Student: The target is the bacterial alkyl hydroperoxide reductase AhpD: MAGVKLYNKSGDEKAVRIQQGIEKKFGFVPEVFQAMGRNGEFLERVLGIAEVAGKGLDPKTKELIIIAVSAVNGCEYCLDAHRSAALAAGVTDEEITAALEVAASISLFNNFNKAISLKSDLKSK

The starting minibinder is: GAKAVLEKLAAANASEPEVIRQAAKLLRRVAKKAKTKEEVREKADELRDEAEEYFKGRDSPDAKRLRRAFRMGLFFGEKAIIQEKGLQ

Here is the predicted structure of the unmutated complex.
């Protein structure tokens, strides 16, 4: 159950129009876009940023980055959505697992190095 | 077409991941020569309409699962193909 109000058919005409477009293509309005439905200006710009983010990357690379970041940040909702997007981009189950292995590996170093307050000794002279 | 792919997926009792992959593959095939994101969207809309025609009168739980997965595959496939073609 969402921890905030969900807006469907709100008084914000722009938000409703965007949600209707999502529904026509996707078959329903994912709750994240209902939660943002109070402010059509915000919803429009968030979707615009997502649309152009990662220009120049192939779609498989973009989805693997999203999965790795979502896993480290602990967003289950994001992982569920982007597993489907990755499959549609041609990502295999093996590639998803490999991306998660990389995320776990670097997170180990992130935590260890932070915990011991390392200063960079890898800069050029 | 969408009908032929959906008949095959239904006969095989394909998993949701496989349905998603096949919907996106179909869209990639029919949008192969598309030169604008609008052309890719048009091809996706055509497949969506064909799929809806196929699902008329099919309301079983299996049909609903197939429809959902196929539409997810078209939705995400459209975005992937637009990006793959550099049309964002």
């Amino acid at each position: 159950m969402a921890g905030v109000k969900l807006y469907n058919k709100s008084g914000d005409e722009k938000a409703v129009r965007i949600q209707q477009g999502i529904e026509k293509k996707f078959g329903f309005v994912p709750e994240v876009f209902q939660a943002m439905g109070r402010n059509g200006e915000f919803l429009e710009r968030v979707l615009g940023i997502a649309e152009v983010a990662g220009k120049g990357l192939d779609p498989k690379t973009k989805e693997l980055i999203i999965i790795a970041v979502s896993a480290v940040n602990g967003c289950e909702y994001c992982l569920d959505a982007h597993r489907s997007a990755a499959l549609a981009a041609g990502v295999t189950d093996e590639e998803i697992t490999a991306a998660l292995e990389v995320a776990a590996s670097i997170s180990l170093f992130n935590n260890f190095n932070k915990a011991i307050s390392l200063k960079s000794d890898l800069k050029s002279k | 077409g969408a009908k032929a792919v959906l008949e095959k997926l239904a006969a095989a009792n394909a998993s949701e991941p496989e349905v998603i992959r096949q919907a996106a593959k179909l869209l990639r095939r029919v949008a192969k020569k598309a030169k604008t994101k609008e052309e890719v969207r048009e091809k996706a809309d055509e497949l969506r309409d064909e799929a809806e025609e196929y699902f008329k009168g099919r309301d079983s739980p299996d049909a609903k699962r197939l429809r959902r997965a196929f539409r997810m595959g078209l939705f995400f496939g459209e975005k992937a193909i637009i990006q793959e073609k550099g049309l964002q």

Tutor: All structures and binding effects here are predictions from modelled interfaces, not measurements.

Student: What does Arg71→Phe + Gln83→Glu do in the binder?

Tutor: Predicted binding is essentially unchanged. Position 71 trades a hydrogen bond to the backbone of target Lys24 for packing against target Phe26. Position 83 trades one to target Leu57 for a salt bridge with target Lys62. Gains and losses may cancel, and the starting sequence remains the working design.

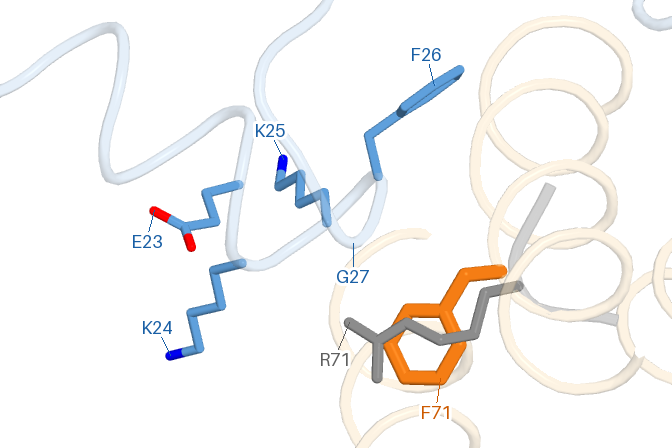
Arg71→Phe beside target Lys24 and Phe26, with the old side chain gray, the new one orange and target residues blue. Throughout, dashed lines are the polar contacts of just the one model drawn; the description keeps to bonds found in a majority of the models.

Student: And Glu78→Thr + Glu84→Gln?

Tutor: The pair is predicted to be harmless, but brings no gain and is not kept. Thr78 loses the salt bridge to target Lys25, while Gln84 rests on target Pro59 as glutamate did. That bridge seems dispensable.

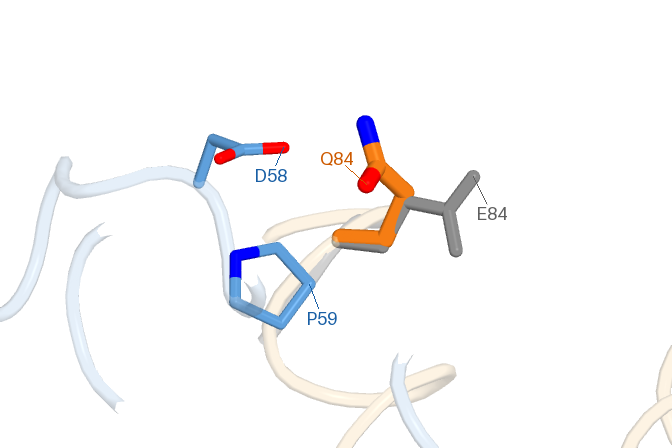
Glu84→Gln near target Asp58 and Pro59.

Student: What about Arg71→Phe + Phe76→Tyr?

Tutor: Predicted binding stays about level, so the working design stands. Phe71 swaps arginine's hydrogen bond for contact with target Phe26 and Gly27. Tyr76 still lies against target Phe26, Ser84 and Ala85, and adds a hydrogen bond to the backbone of target Ala81, with no evident net benefit.

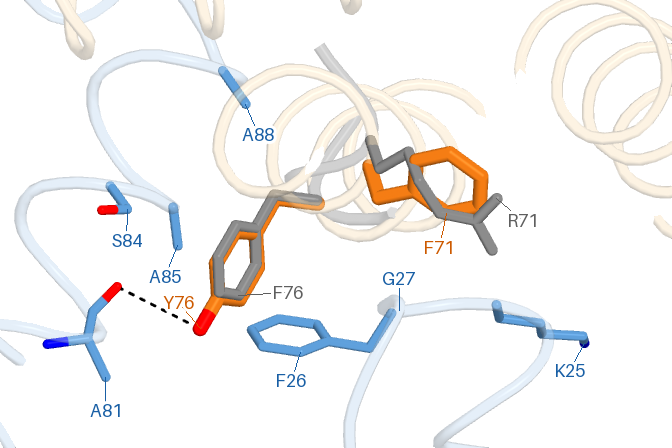
Phe76→Tyr and Arg71→Phe with target Phe26, Gly27, Ala81, Ser84 and Ala85.

Student: How does Val30→Ala + Arg48→Tyr + Gln83→Asp fare?

Tutor: It is predicted to bind more weakly and is dropped. Position 30 has no stable target contact either way. Asp83 exchanges the hydrogen bond to target Leu57 for a salt bridge with target Lys62. Tyr48 keeps arginine's contacts with target Lys25, but binder Phe75 loses its hold on that lysine. Any of the three substitutions could be responsible.

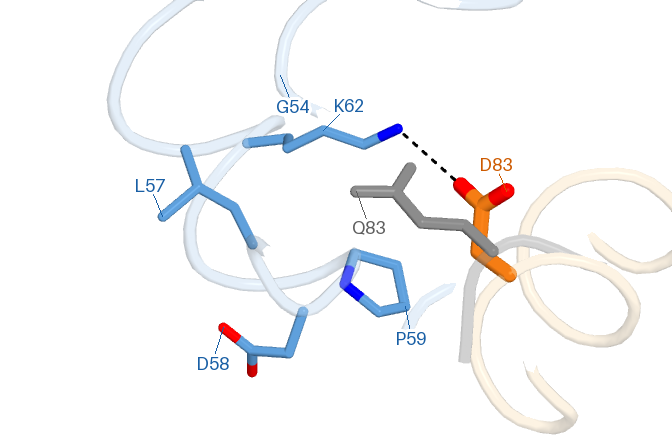
Gln83→Asp near target Leu57, Pro59 and Lys62.

Student: What happens with Met72→Ala + Gln83→Met?

Tutor: Predicted binding is improved, and this becomes the working design. Met83 gives up the hydrogen bond to target Leu57 and lies against target Pro59 and Lys62, whose hydrocarbon portions suit a flexible nonpolar chain. Ala72 still touches target Phe26. Its small size may make room for binder Arg71, which now also reaches that ring and the backbone of target Lys25. Either substitution could supply the gain.

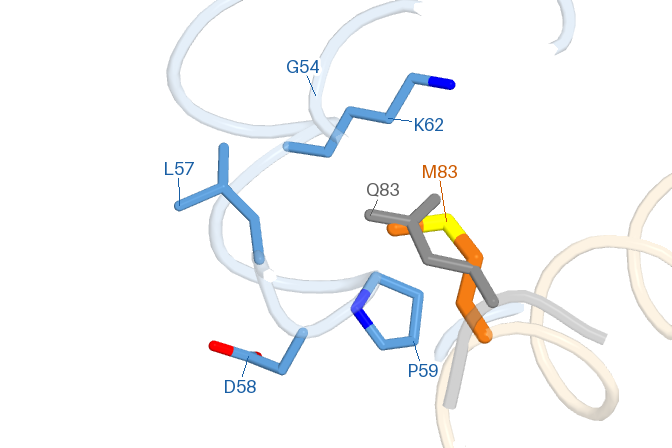
Gln83→Met near target Leu57, Pro59 and Lys62.

Student: And Arg28→Met + Arg48→Phe?

Tutor: These are predicted to be harmful, so neither is kept. Arg28 hydrogen-bonds to the backbone of target Ala88 in the working design, and Arg48 to that of target Lys25. Neither replacement can do so. Binder Arg71 also slips off target Phe26, and binder Phe75 off target Lys25.

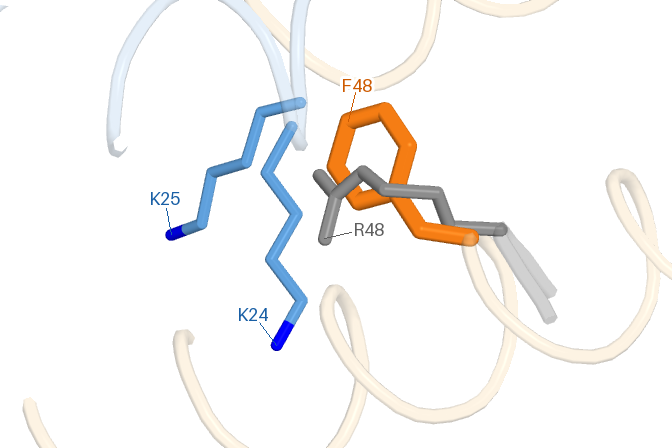
Arg48→Phe beside target Lys24 and Lys25.

Student: What does Glu84→Gln + Gln88→Val do?

Tutor: Predicted binding hardly moves, and the working design stays. Gln84 retains the contact with target Pro59. At the binder's tip, Gln88 leaned on target Lys55, which valine only grazes, so that contact seems to matter little.

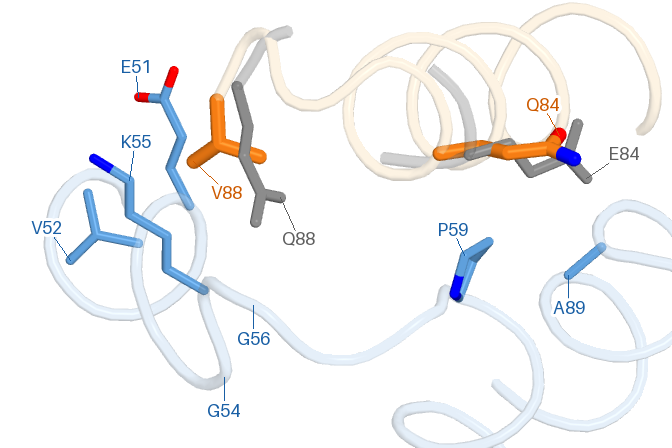
Gln88→Val and Glu84→Gln near target Glu51, Val52, Lys55 and Pro59.

Student: What about Glu16→His + Arg48→Tyr?

Tutor: Predicted binding is reduced, and the pair is discarded. Position 16 only brushes target Ser84, before and after. Tyr48 loses the backbone hydrogen bond to target Lys25, and binder Phe75 again parts from that lysine. A rigid ring at 48 may disturb this patch.

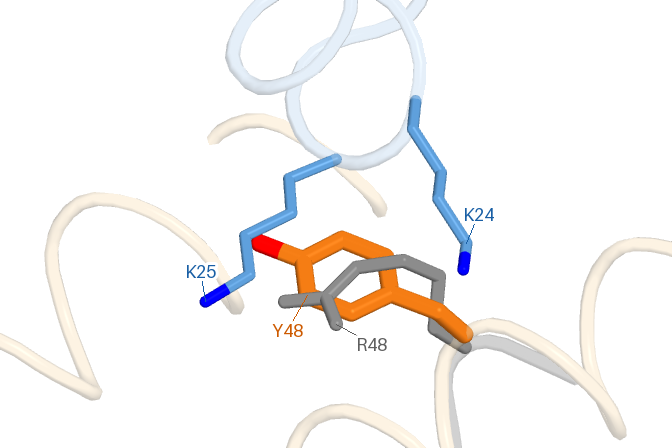
Arg48→Tyr beside target Lys24 and Lys25.

Student: And Arg71→Phe + Glu84→Ala?

Tutor: The design is predicted to bind about as tightly and is not adopted. Phe71 keeps the contact with target Phe26 but loses the backbone hydrogen bonds to target Lys24 and Lys25; ring packing may compensate. Even alanine at 84 reaches target Pro59, so a long side chain looks unnecessary there.

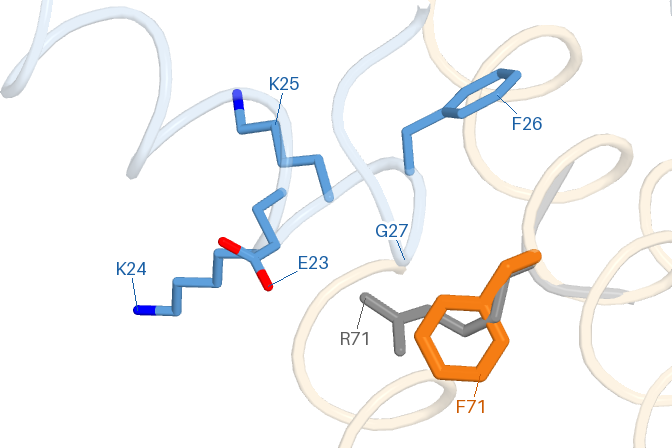
Arg71→Phe with target Lys24, Lys25 and Phe26.

Student: How does Arg71→Tyr + Ala72→Phe + Phe76→Tyr do?

Tutor: It is predicted to bind much more weakly and is set aside. Tyr71 lies on target Phe26 and Gly27 without arginine's hydrogen bonds. Phe72 extends beyond target Phe26 to Phe28 and Ser84, while Tyr76 keeps the old packing. Three enlarged or reshaped side chains around target Phe26 may crowd it, despite the added contacts.

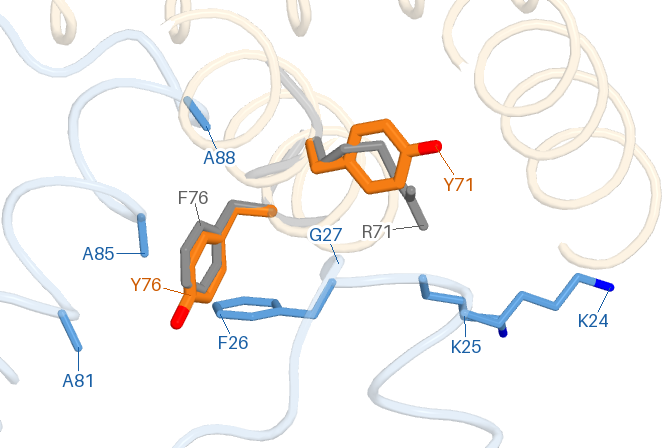
Phe76→Tyr and Arg71→Tyr around target Phe26, Gly27 and Ala85.

Student: What comes of Leu27→Ile + Gly77→Ala?

Tutor: The pair is predicted to be helpful and joins the working design. Direct contacts offer little explanation: position 27 has no lasting target contact, and 77 only skims target Ala88, before and after. Alanine favors a helix more than glycine does, so it may steady the binding helix. Elsewhere, binder Arg67 gains a hydrogen bond to target Gly27, while binder Glu78 loses its salt bridge.

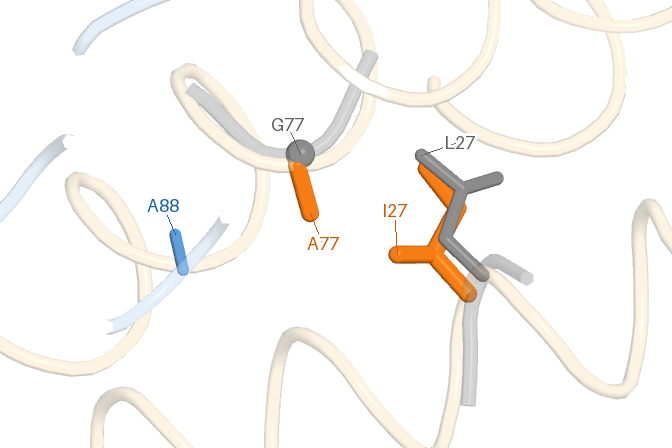
Gly77→Ala and Leu27→Ile, with target Ala88.

Student: And Arg71→Tyr + Ala80→Pro?

Tutor: Predicted binding is sharply reduced, so both are left behind. Tyr71 again forfeits the backbone hydrogen bonds. Pro80 touches target Pro59 and Ala89 as alanine did, but proline lacks the backbone hydrogen a helix needs and may bend it. Consistent with that, nearby binder Met83 loses target Lys62.

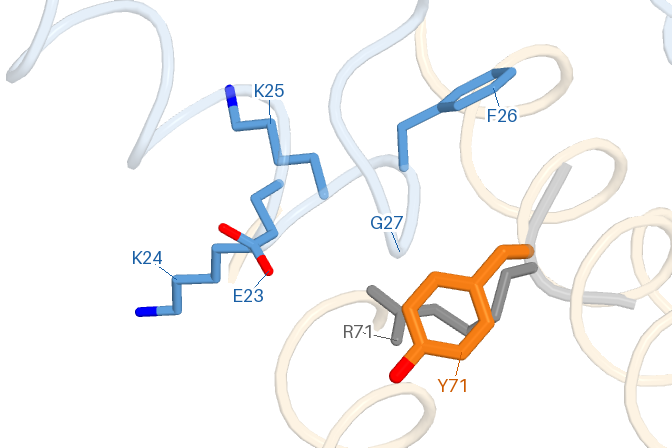
Arg71→Tyr with target Lys24, Lys25, Phe26 and Gly27.

Student: What about Arg41→Phe + Phe76→Gln + Gln88→His?

Tutor: This design is predicted to bind more weakly and is not kept. Phe41 removes a positive charge near target Lys25, and His88 loses an already faint contact. Gln76 still meets target Phe26 and Ala85, but no longer Ser84. Putting a polar amide in place of a ring on this largely nonpolar patch is the likeliest cost.

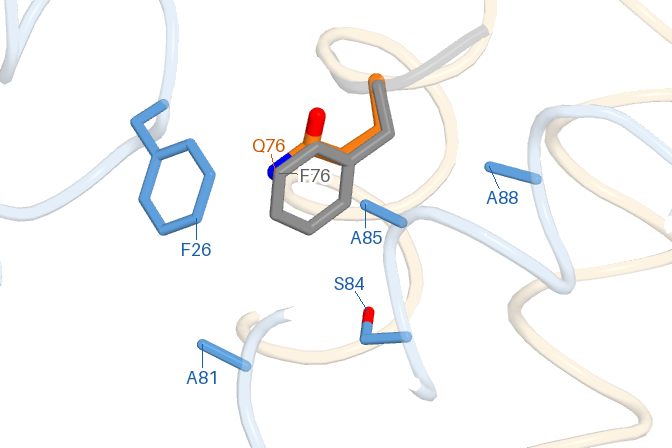
Phe76→Gln near target Phe26, Ser84 and Ala85.

Student: And Arg68→Asn + Phe76→Tyr + Glu78→Lys?

Tutor: Together they are predicted to be harmful, and the working design holds. Asn68 still touches target Phe28, and Tyr76 preserves its packing. Lys78 loses a marginal contact with target Lys25 and may repel it. Binder Arg48 shifts from that lysine to target Lys24, and binder Arg28 loses its hydrogen bond. No single cause is isolated.

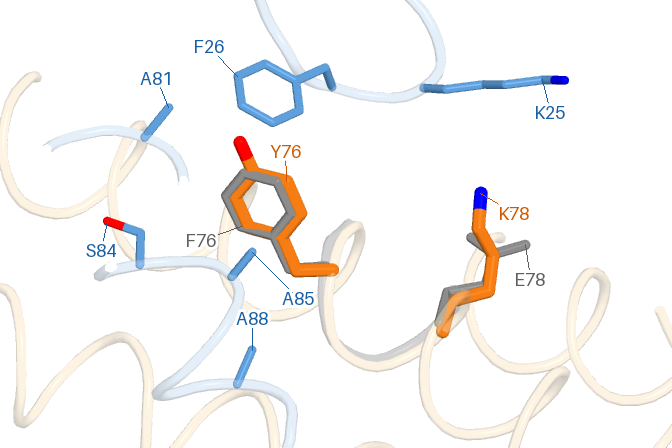
Phe76→Tyr and Glu78→Lys near target Lys25, Phe26, Ser84 and Ala85.

Student: What does Arg48→Trp + Arg71→Tyr + Ala80→Gln do?

Tutor: Predicted binding is greatly reduced, and the design is dropped. Trp48 spreads from target Lys25 onto Lys24 and Phe26, while Tyr71 loses arginine's hydrogen bonds. Gln80 adds backbone hydrogen bonds to target Ala85 and Ala89. Yet binder Met83 leaves target Pro59, and binder Arg21 loses its salt bridge to target Asp93, suggesting that the extra bulk displaces the binder.

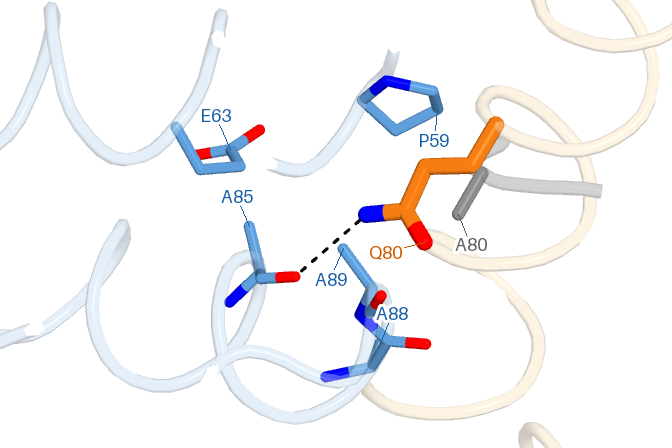
Ala80→Gln among target Pro59, Ala85, Ala88 and Ala89.

Student: How about Arg58→Lys + Pro61→Glu?

Tutor: They are predicted to be harmless but no better, and are not carried forward. Both sit around the loop leading into the binder's fourth helix, with no consistent target contact before or after.

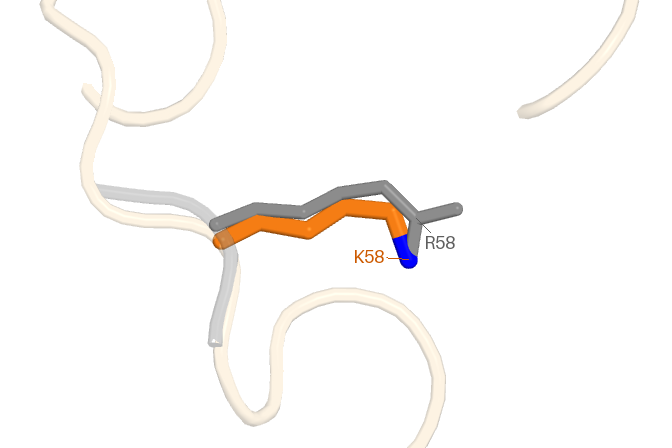
Arg58→Lys, with no target residue close enough to be drawn.

Student: And Arg28→Met + Arg48→Tyr?

Tutor: The design is predicted to bind far more weakly and is discarded. Met28 loses the hydrogen bond to target Ala88, while Tyr48 lies on target Lys25 as arginine did. The contacts don't explain so large a drop, though every design with a ring at 48 has lost ground.

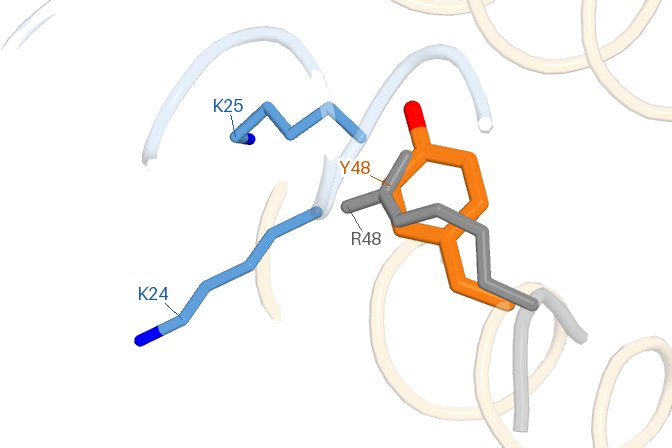
Arg48→Tyr next to target Lys24 and Lys25.

Student: What happens with Glu18→Val + Arg65→Lys + Gly86→Asp?

Tutor: It is predicted to bind more tightly and becomes the working design. None of these positions has a stable target contact, before or after. However, binder Leu87 now settles against target Gly56 and Leu57, and binder Glu78 regains its salt bridge, although binder Arg28 loses its hydrogen bond. Replacing Gly86 may firm up the helix end and position its neighbor, but that is an inference.

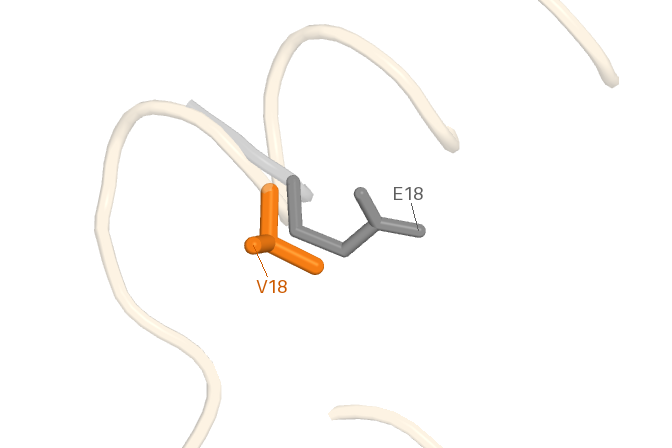
Glu18→Val, with no target residue near enough to be drawn.

Student: Which design is best overall?

Tutor: That one, which is predicted to bind much more tightly than the start. It carries Glu18→Val + Leu27→Ile + Arg65→Lys + Met72→Ala + Gly77→Ala + Gln83→Met + Gly86→Asp: GAKAVLEKLAAANASEPVVIRQAAKLIRRVAKKAKTKEEVREKADELRDEAEEYFKGRDSPDAKKLRRAFRAGLFFAEKAIIMEKDLQ

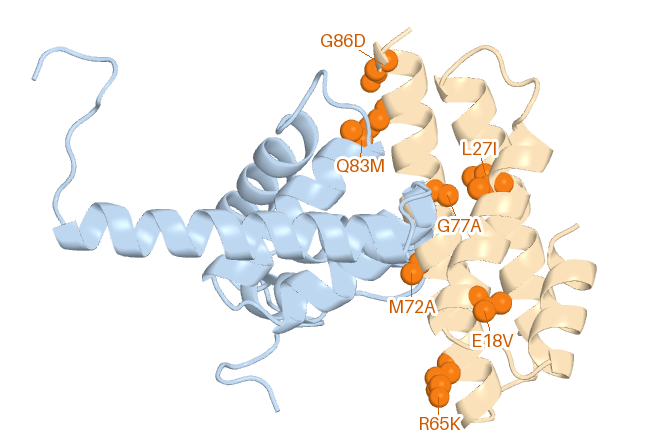
The whole final complex, with the target pale blue, the binder pale orange and side chains that differ from the start as orange spheres.

Student: So what does this target want from a binder?

Tutor: The predictions favor a mostly nonpolar face on the binder's fourth helix. Around target Phe26, that means a small Ala72 and aromatic rings at 75 and 76. Arg71 adds hydrogen bonds to the target backbone, though phenylalanine does about as well. Farther along, small Ala80 and flexible Met83 cover target Pro59, and binder Leu87 meets target Gly56 to Asp58. On the second helix, binder Ile20 and Ala24 lie against target Ala88, and binder Arg21 pairs with target Asp93. Arginine is favored at binder position 48, beside target Lys25, while binder positions 84 and 88 look tolerant. Two gains coincide with replacing helical glycines, so support behind the interface may matter too.

The predictions argue against rings at binder position 48, methionine at 28, tyrosine at 71, a ring at 72, glutamine at 76, and proline or glutamine at 80. Each appears only alongside other substitutions, so these cautions are tentative. Extra contacts alone do not ensure tighter predicted binding.